How do you get a small helical protein to hold on to a surface where aromatic and aliphatic side chains lie among amides and charges? Covering the greasy groups is favorable, but a polar group buried along with them gives up water and needs a new partner. That was the problem posed by a largely helical site on a bAvd-like domain-containing protein from the Parcubacteria group.

Here was the target: MARYDHTPIFQKAYILTVNVYKATSNFKREYKYTLGEKTKLLCNDLLDLIVVVNSAENKLELLEKLNNKLETLRIHLRLAFDLKAISRGQLGELNRQIEEIGRQIGGWQKWAHR

And here was the starting minibinder, 72 residues long: DDDAAMFELFANPDNQRALKKFFREFLKELAELLAKADDDDDDDDDDADFEALKAKFDRDFKKLMKKLRKNQ

Here is the predicted structure of the unmutated complex.
């Protein structure tokens, strides 16, 4: 561990995805196949975008799309909390994970400018 | 923050395909866990299963990274 390979954004995004899938699996049937499904699909989209950013000509544009999807995810999770589909603790923990990924997207944006 | 070496590794389309396949395999395992959780109302064992899946991902992802770096 003297040389650090910091936790890649891929691992953080996967862990977020697992946690979202777990949280939405407990939704009432009324929300599970609507809000829950859309929330899981946002996570799948994040994973897909992260994989292709570095091969794209328009890296900064894709990174901006990643940021927009993180904000959409944050909005969906707030709605889930307001509907009592997730707890305040779940909302807080998931938002913390989203914030960590957002910071790494910022580092990626700085790298892409070079 | 200091992701530059990893970002360069995954600029290679073959490495991107390997990572995408890796994610698909883990999403399949996650779907199987969710199917099991739907059949059982007891959540205590489910928490351990999710933690085990995350730990397996970490171990297997490190193996993938080592393999891709060797093939570079």
């Amino acid at each position: 561990m003297a040389r650090y390979d910091h936790t890649p954004i891929f691992q953080k995004a996967y862990i977020l995805t697992v946690n979202v899938y777990k949280a939405t699996s407990n939704f009432k049937r009324e929300y599970k196949y609507t809000l829950g499904e859309k929330t899981k699909l946002l996570c799948n989209d994040l994973l897909d975008l992260i994989v292709v950013v570095n091969s794209a000509e328009n890296k900064l544009e894709l990174l901006e799309k990643l940021n927009n999807k993180l904000e959409t995810l944050r909005i969906h999770l707030r709605l889930a909390f307001d509907l009592k589909a997730i707890s305040r603790g779940q909302l807080g923990e998931l938002n913390r994970q989203i914030e960590e990924i957002g910071r790494q997207i910022g580092g990626w944006q700085k790298w892409a400018h070079r | 923050d200091d992701d530059a070496a990893m970002f360069e590794l995954f600029a290679n389309p073959d490495n991107q395909r390997a990572l995408k396949k890796f994610f698909r395999e883990f999403l399949k395992e996650l779907a199987e866990l969710l199917a099991k959780a739907d059949d059982d109302d007891d959540d205590d064992d489910d928490d351990a299963d999710f933690e085990a899946l995350k730990a397996k991902f970490d171990r297997d992802f490190k193996k993938l990274m080592k393999k891709l770096r060797k093939n570079q």

Nothing was measured: the structures and the effects on binding are all computed guesses, presumably reasonable ones. Each mutant was made from, and compared with, the best design so far, which I'll call the incumbent.

For the D1E+D3N+L27F mutant, predicted affinity fell relative to the starting design. The first two swaps sat at the binder's N-terminus, and the third put a bulkier ring on helix 2. Neither design could be placed reliably on the target, so no contacts explained the drop.

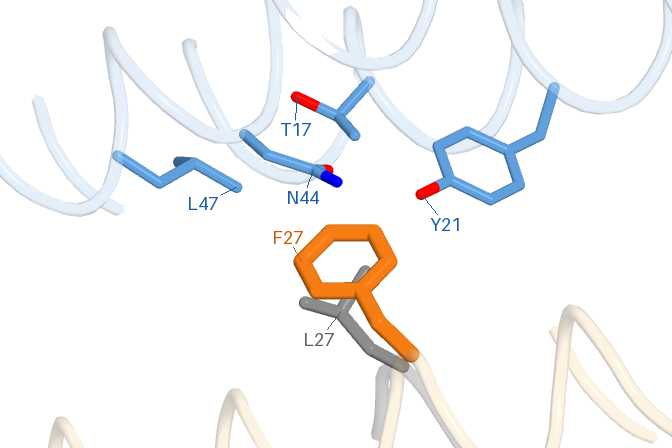
L27F near target Thr17, Tyr21, Asn44 and Leu47, with the old side chain in gray, the new one in orange and the target's residues in blue. Here and below, any dashes link polar atoms that lie close in one sampled model; the text counts only contacts that most of the models share.

Next came F7Q+F26Y+L53E, and the result was modelled to bind about as tightly as the start. Each helix received a more polar side chain, but the binding mode remained uncertain, so this said little about those positions. The start stayed the incumbent.

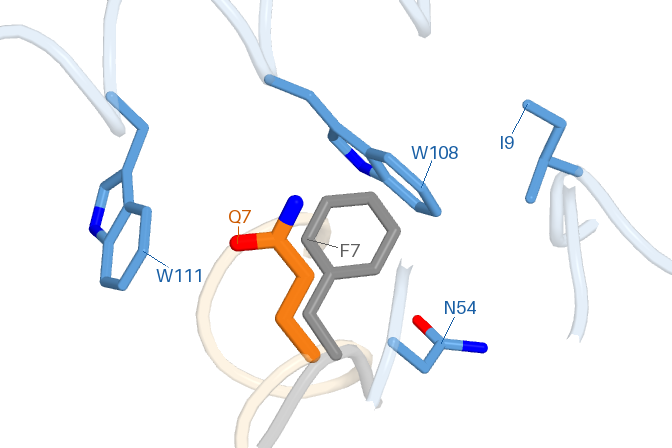
F7Q, with target Ile9, Asn54, Trp108 and Trp111.

The D3N+M6Q+A55E mutant was predicted to be a far better binder. Now there was a credible complex. On helix 1, Gln6 lay against target Pro8 and Phe10 and hydrogen-bonded to target Gln104 and the Ile9 backbone. Binder Asn3 only grazed the target, and Glu55, on helix 3, made no lasting contact. An amide can satisfy polar groups that methionine cannot, which makes Gln6 a plausible contributor, although no swap was isolated. All three were carried forward.

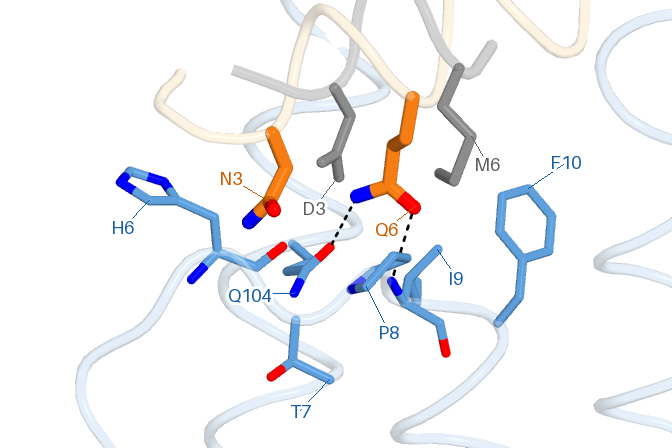
M6Q and D3N, with target His6 through Phe10 and Gln104.

E8R was expected to lower affinity. Glu8, on helix 1, had leaned on and hydrogen-bonded to target Trp111, and had formed a salt bridge with target Arg114. Arginine held neither partner, and binder Gln6 lost its hydrogen bonds too. Presumably a positive charge was unwelcome beside the target's arginine.

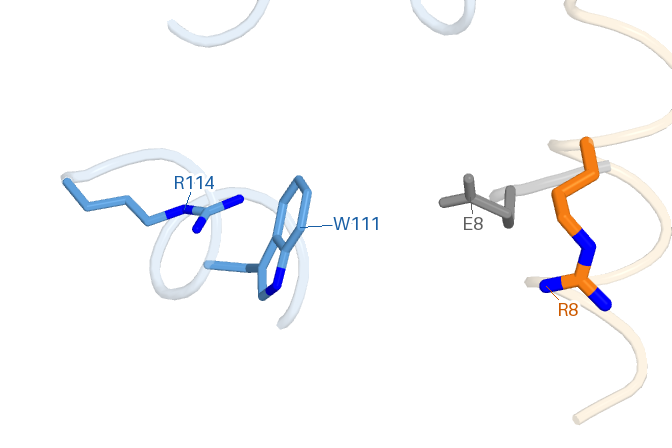
E8R, with target Trp111 and Arg114.

Once F7L was made, the binder's modelled grip was far looser. Phe7, on helix 1, had rested against target Trp108 and Trp111. Leucine still reached both and kept the backbone hydrogen bond to target Asn54, but binder Gln6, Gln16 and Leu30 lost contacts. I would infer that a broad ring fitted the tryptophans better and helped seat the whole binder.

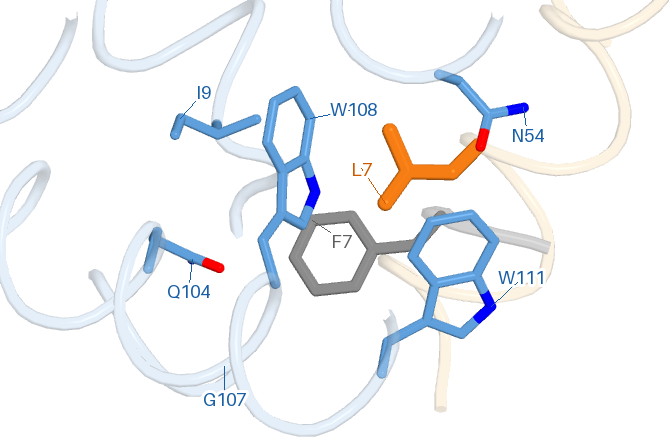
F7L, with target Asn54, Gly107, Trp108 and Trp111.

The sequence containing L34E was computed to bind far more tightly. Leu34, on helix 2, had touched the polar target residues Ser25 and Lys40. Glutamate lay against target Tyr21 and Lys40 and formed a salt bridge with the lysine, which apparently outweighed the like charge of target Glu37 nearby. Binder Phe10 and Gln16 also gained hydrogen bonds to target Asn54. This became the incumbent.

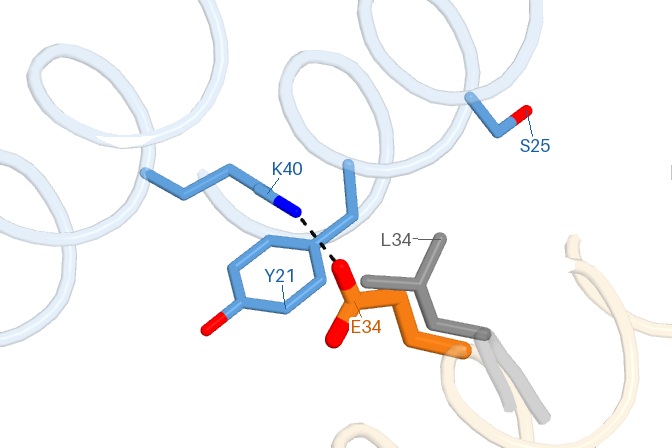
L34E, with target Tyr21, Ser25 and Lys40.

For Q6F+L19M+F50K, predicted affinity fell sharply. Binder Phe6 covered target Pro8 and Phe10 but could not make glutamine's hydrogen bonds. Met19, on helix 2, let go of target Val51, while Lys50, on helix 3, gave up target Val18 and Tyr21 and touched only the like-charged Lys22. The binder also shifted on the target, and the blame could not be apportioned.

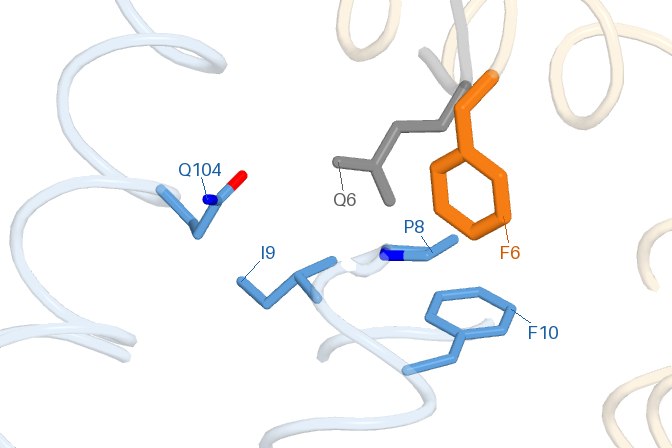
Q6F, with target Pro8, Ile9, Phe10 and Gln104.

Then F10L+L27G+E51H was evaluated, and it gave a far looser predicted binder. Binder Leu10 still touched target Phe10 but lacked the backbone hydrogen bond to target Asn54. Gly27 no longer covered target Leu47, and glycine may also have weakened helix 2. His51 lost the salt bridge to target Lys22, although binder Asp47 picked one up. Any of these swaps could have contributed.

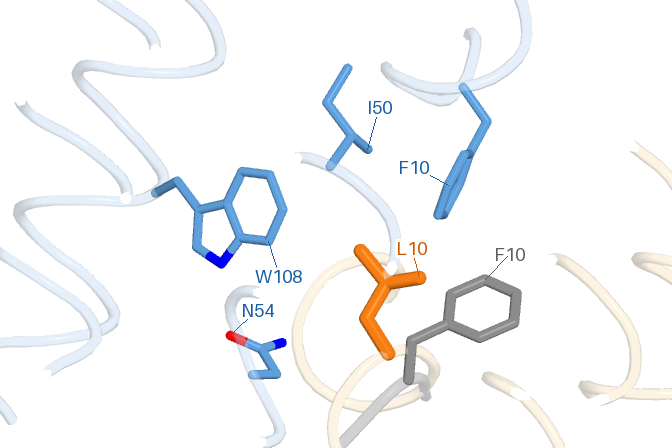
F10L, with target Phe10, Ile50, Asn54 and Trp108.

The E34Y+D47N+E51D mutant was modelled as about as good a binder as the incumbent. Tyr34 stayed against target Tyr21 and Lys40, exchanging the salt bridge for a hydrogen bond, which suggested that the lysine could accept a neutral polar partner. On helix 3, Asn47 still touched target Lys22 and Asp51 preserved the salt bridge to it. These swaps were not kept.

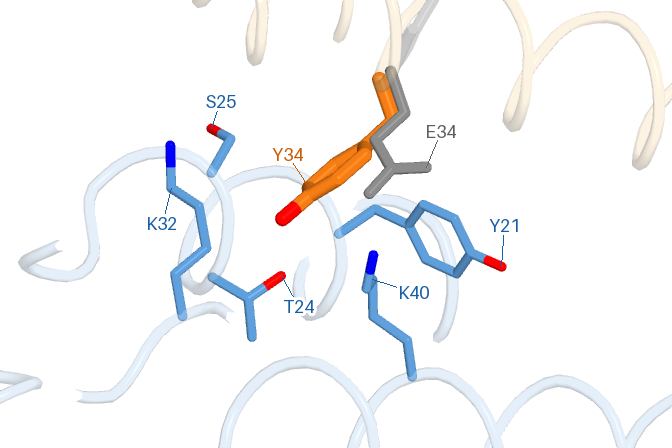
E34Y, with target Tyr21, Ser25 and Lys40.

K20Q+F26G+F50H was expected to lower affinity greatly. On helix 2, Gly26 retained the backbone hydrogen bond to target Tyr14 but had no ring to lay against it, and Gln20 lost target Val52. His50, smaller and more polar than phenylalanine, no longer reached target Tyr21. Thinner hydrophobic cover was a likely cause, though no single swap could be blamed.

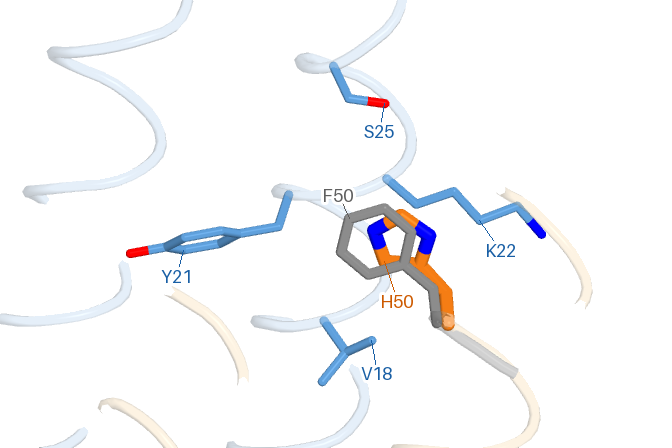
F50H, with target Val18, Tyr21, Lys22 and Ser25.

With F7L+L30N+L53K in place, the predicted grip was far looser. Leu7 lost target Gly107 and Trp111. Asn30, on helix 2, gained a hydrogen bond to target Tyr14, but set an amide against target Val18 and Tyr21, where leucine had been. Binder position 53 only brushed Tyr14, before and after. F7L had been costly alone, so the effect of the others remained open.

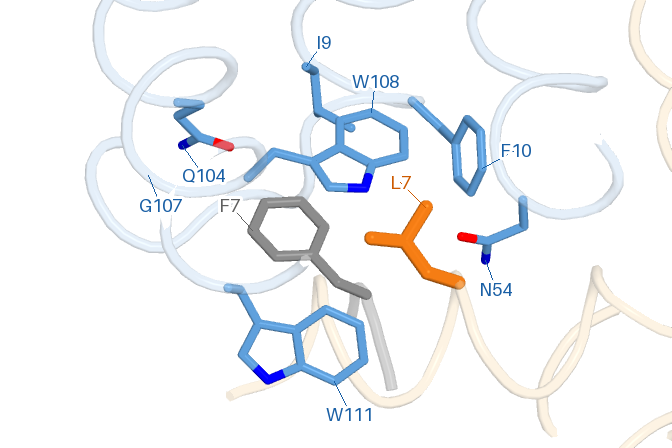
F7L, with target Phe10, Asn54, Gly107, Trp108 and Trp111.

The sequence containing D2T+N3Y+F7L bound far more loosely in the prediction. Binder position 2 had no stable partner either way, and Tyr3 touched target Gln104 as asparagine had. Leu7 again lost target Gly107 and Trp111, this time lying against target Phe10 and Trp108. The missing ring was the simplest explanation.

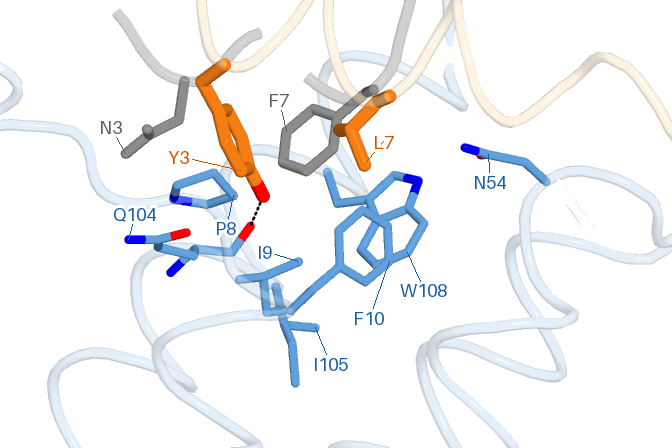
F7L and N3Y, with target Phe10, Asn54, Gln104 and Trp108.

For F23W, computed affinity fell. Phe23, on helix 2, had nestled among target Phe10, Leu47 and Val51. Tryptophan kept the aliphatic partners but traded Phe10 for target Tyr14, and binder Lys20 came away from target Val52. The larger ring seemed to fit this hydrophobic patch less well.

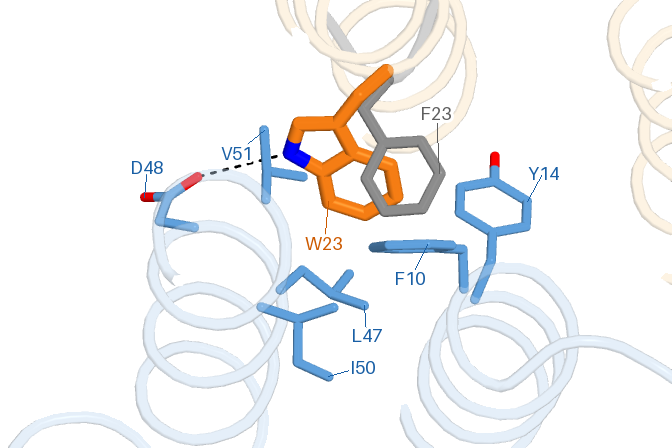
F23W, with target Phe10, Tyr14, Leu47 and Val51.

When F7L+F10R+L27E was evaluated, the result was a far looser predicted binder. The incumbent's side chains here had covered the target's tryptophans, Phe10 and Leu47, and the mutant had no trustworthy placement at all. Presumably, facing greasy surfaces with charges compounded the loss of binder Phe7.

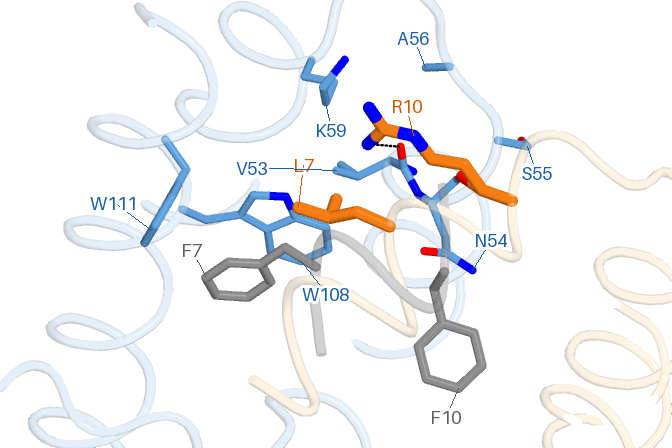
F7L and F10R, with target Asn54, Ser55, Trp108 and Trp111.

The L27R+L30I+F61Y mutant was predicted to be a far worse binder. Arg27 kept target Leu47 and added a salt bridge to target Asp48, while Ile30 added target Tyr14 to its neighbors. Against that, Tyr61 on helix 3 lost target Pro8, and binder Gln6 lost its hydrogen bonds. These mixed changes did not clearly explain so large a drop.

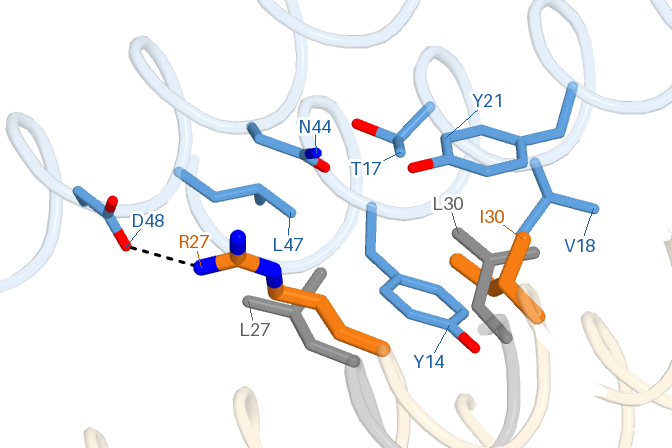
L30I and L27R, with target Tyr14, Val18, Tyr21, Leu47 and Asp48.

K20R+D38N+D58L was expected to raise affinity. On helix 3, Asp58 had touched and hydrogen-bonded to target Gln11; leucine gave up that bond but spread across target Tyr4, Gln11 and Ile15. On helix 2, Arg20 kept target Val51 but lost Val52, and Asn38 turned a salt bridge with target Lys32 into a hydrogen bond. Binder Asn3 took over the bond to the target's Ile9 backbone as Gln6 switched to target Gln11. The added hydrophobic cover may have helped, but the credit belonged to the set, which made the new incumbent.

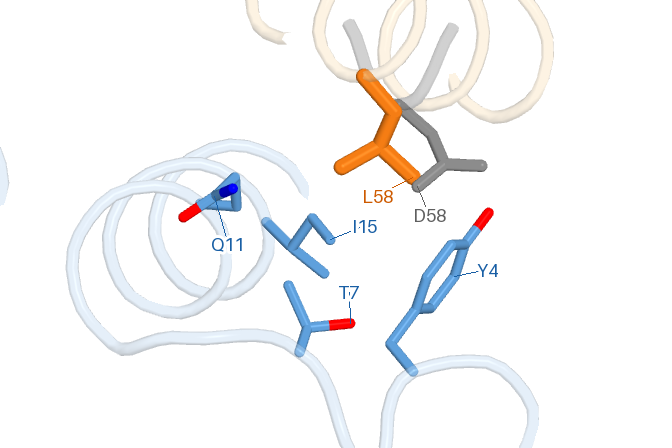
D58L, with target Tyr4, Thr7, Gln11 and Ile15.

Once E8I+L27F+K54R was made, the modelled grip loosened greatly. Ile8 still touched target Trp111 but could neither hydrogen-bond to it nor pair with target Arg114. Phe27 kept leucine's partners, target Asn44 and Leu47. On helix 3, Lys54 had stretched across target Tyr4, Ile15 and Val18 and hydrogen-bonded to Asn19, whereas arginine retained only Ile15. The losses at binder positions 8 and 54 were both plausible causes.

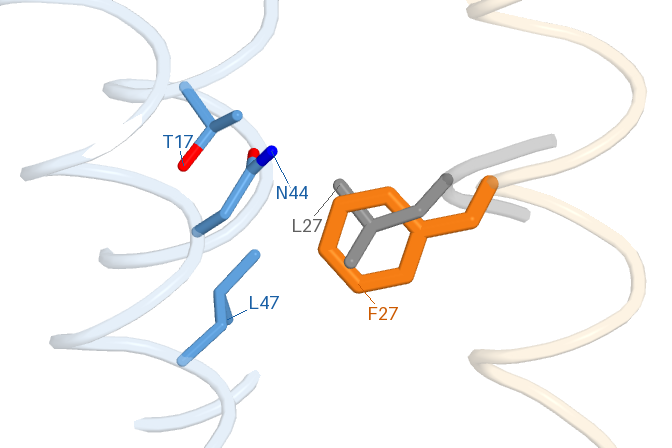
L27F, with target Thr17, Asn44 and Leu47.

The sequence containing A4E bound with about the same predicted tightness. Ala4, on helix 1, had hardly reached target Trp111. Glutamate settled against it and paired with target Arg114, but binder Glu8 lost its own bridge to that arginine. One salt bridge seemed simply to replace another, and the incumbent stayed.

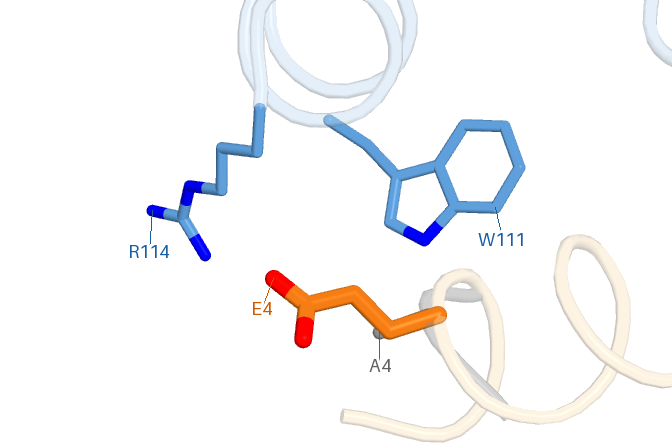
A4E, with target Trp111 and Arg114.

The best design overall therefore carried D3N+M6Q+K20R+L34E+D38N+A55E+D58L. Its interface was modelled with confidence, and it was predicted to bind far better than the start.

Here was its sequence: DDNAAQFELFANPDNQRALRKFFREFLKELAELEAKANDDDDDDDDDADFEALKEKFLRDFKKLMKKLRKNQ

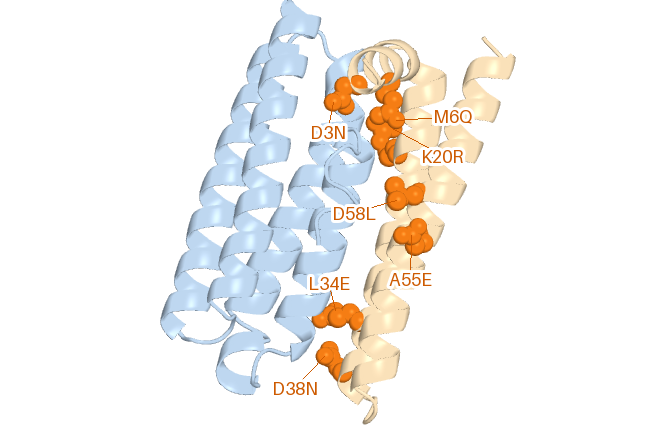
The whole final complex, with the target in pale blue, the binder in pale orange and the side chains that differ from the start as orange spheres.

So what did this target want? The predictions favored a hydrophobic face built from all three binder helices. The clearest cases were Phe7 against target Trp108 and Trp111, and Phe23 against target Phe10, Leu47 and Val51. Binder Phe10, Leu19, Phe26, Leu27, Leu30, Phe50, Leu58 and Phe61 extended that face, although they were only ever changed in combinations.

Around that face, the predictions favored matched polar partners: an acid at position 8 for target Trp111 and Arg114, and glutamate, or perhaps another hydrogen-bonding side chain, at 34 for target Lys40. With less direct support, they favored amides at 3 and 6 near the target's Ile9 backbone and Gln11, and lysine at 54 reaching target Asn19.

The things to avoid, by these predictions, were shrinking Phe7 to leucine, enlarging Phe23 to tryptophan, facing target Arg114 with a positive charge, and probably putting glycine or charged residues into the hydrophobic face. A second acid for an arginine that already had a partner brought no predicted gain.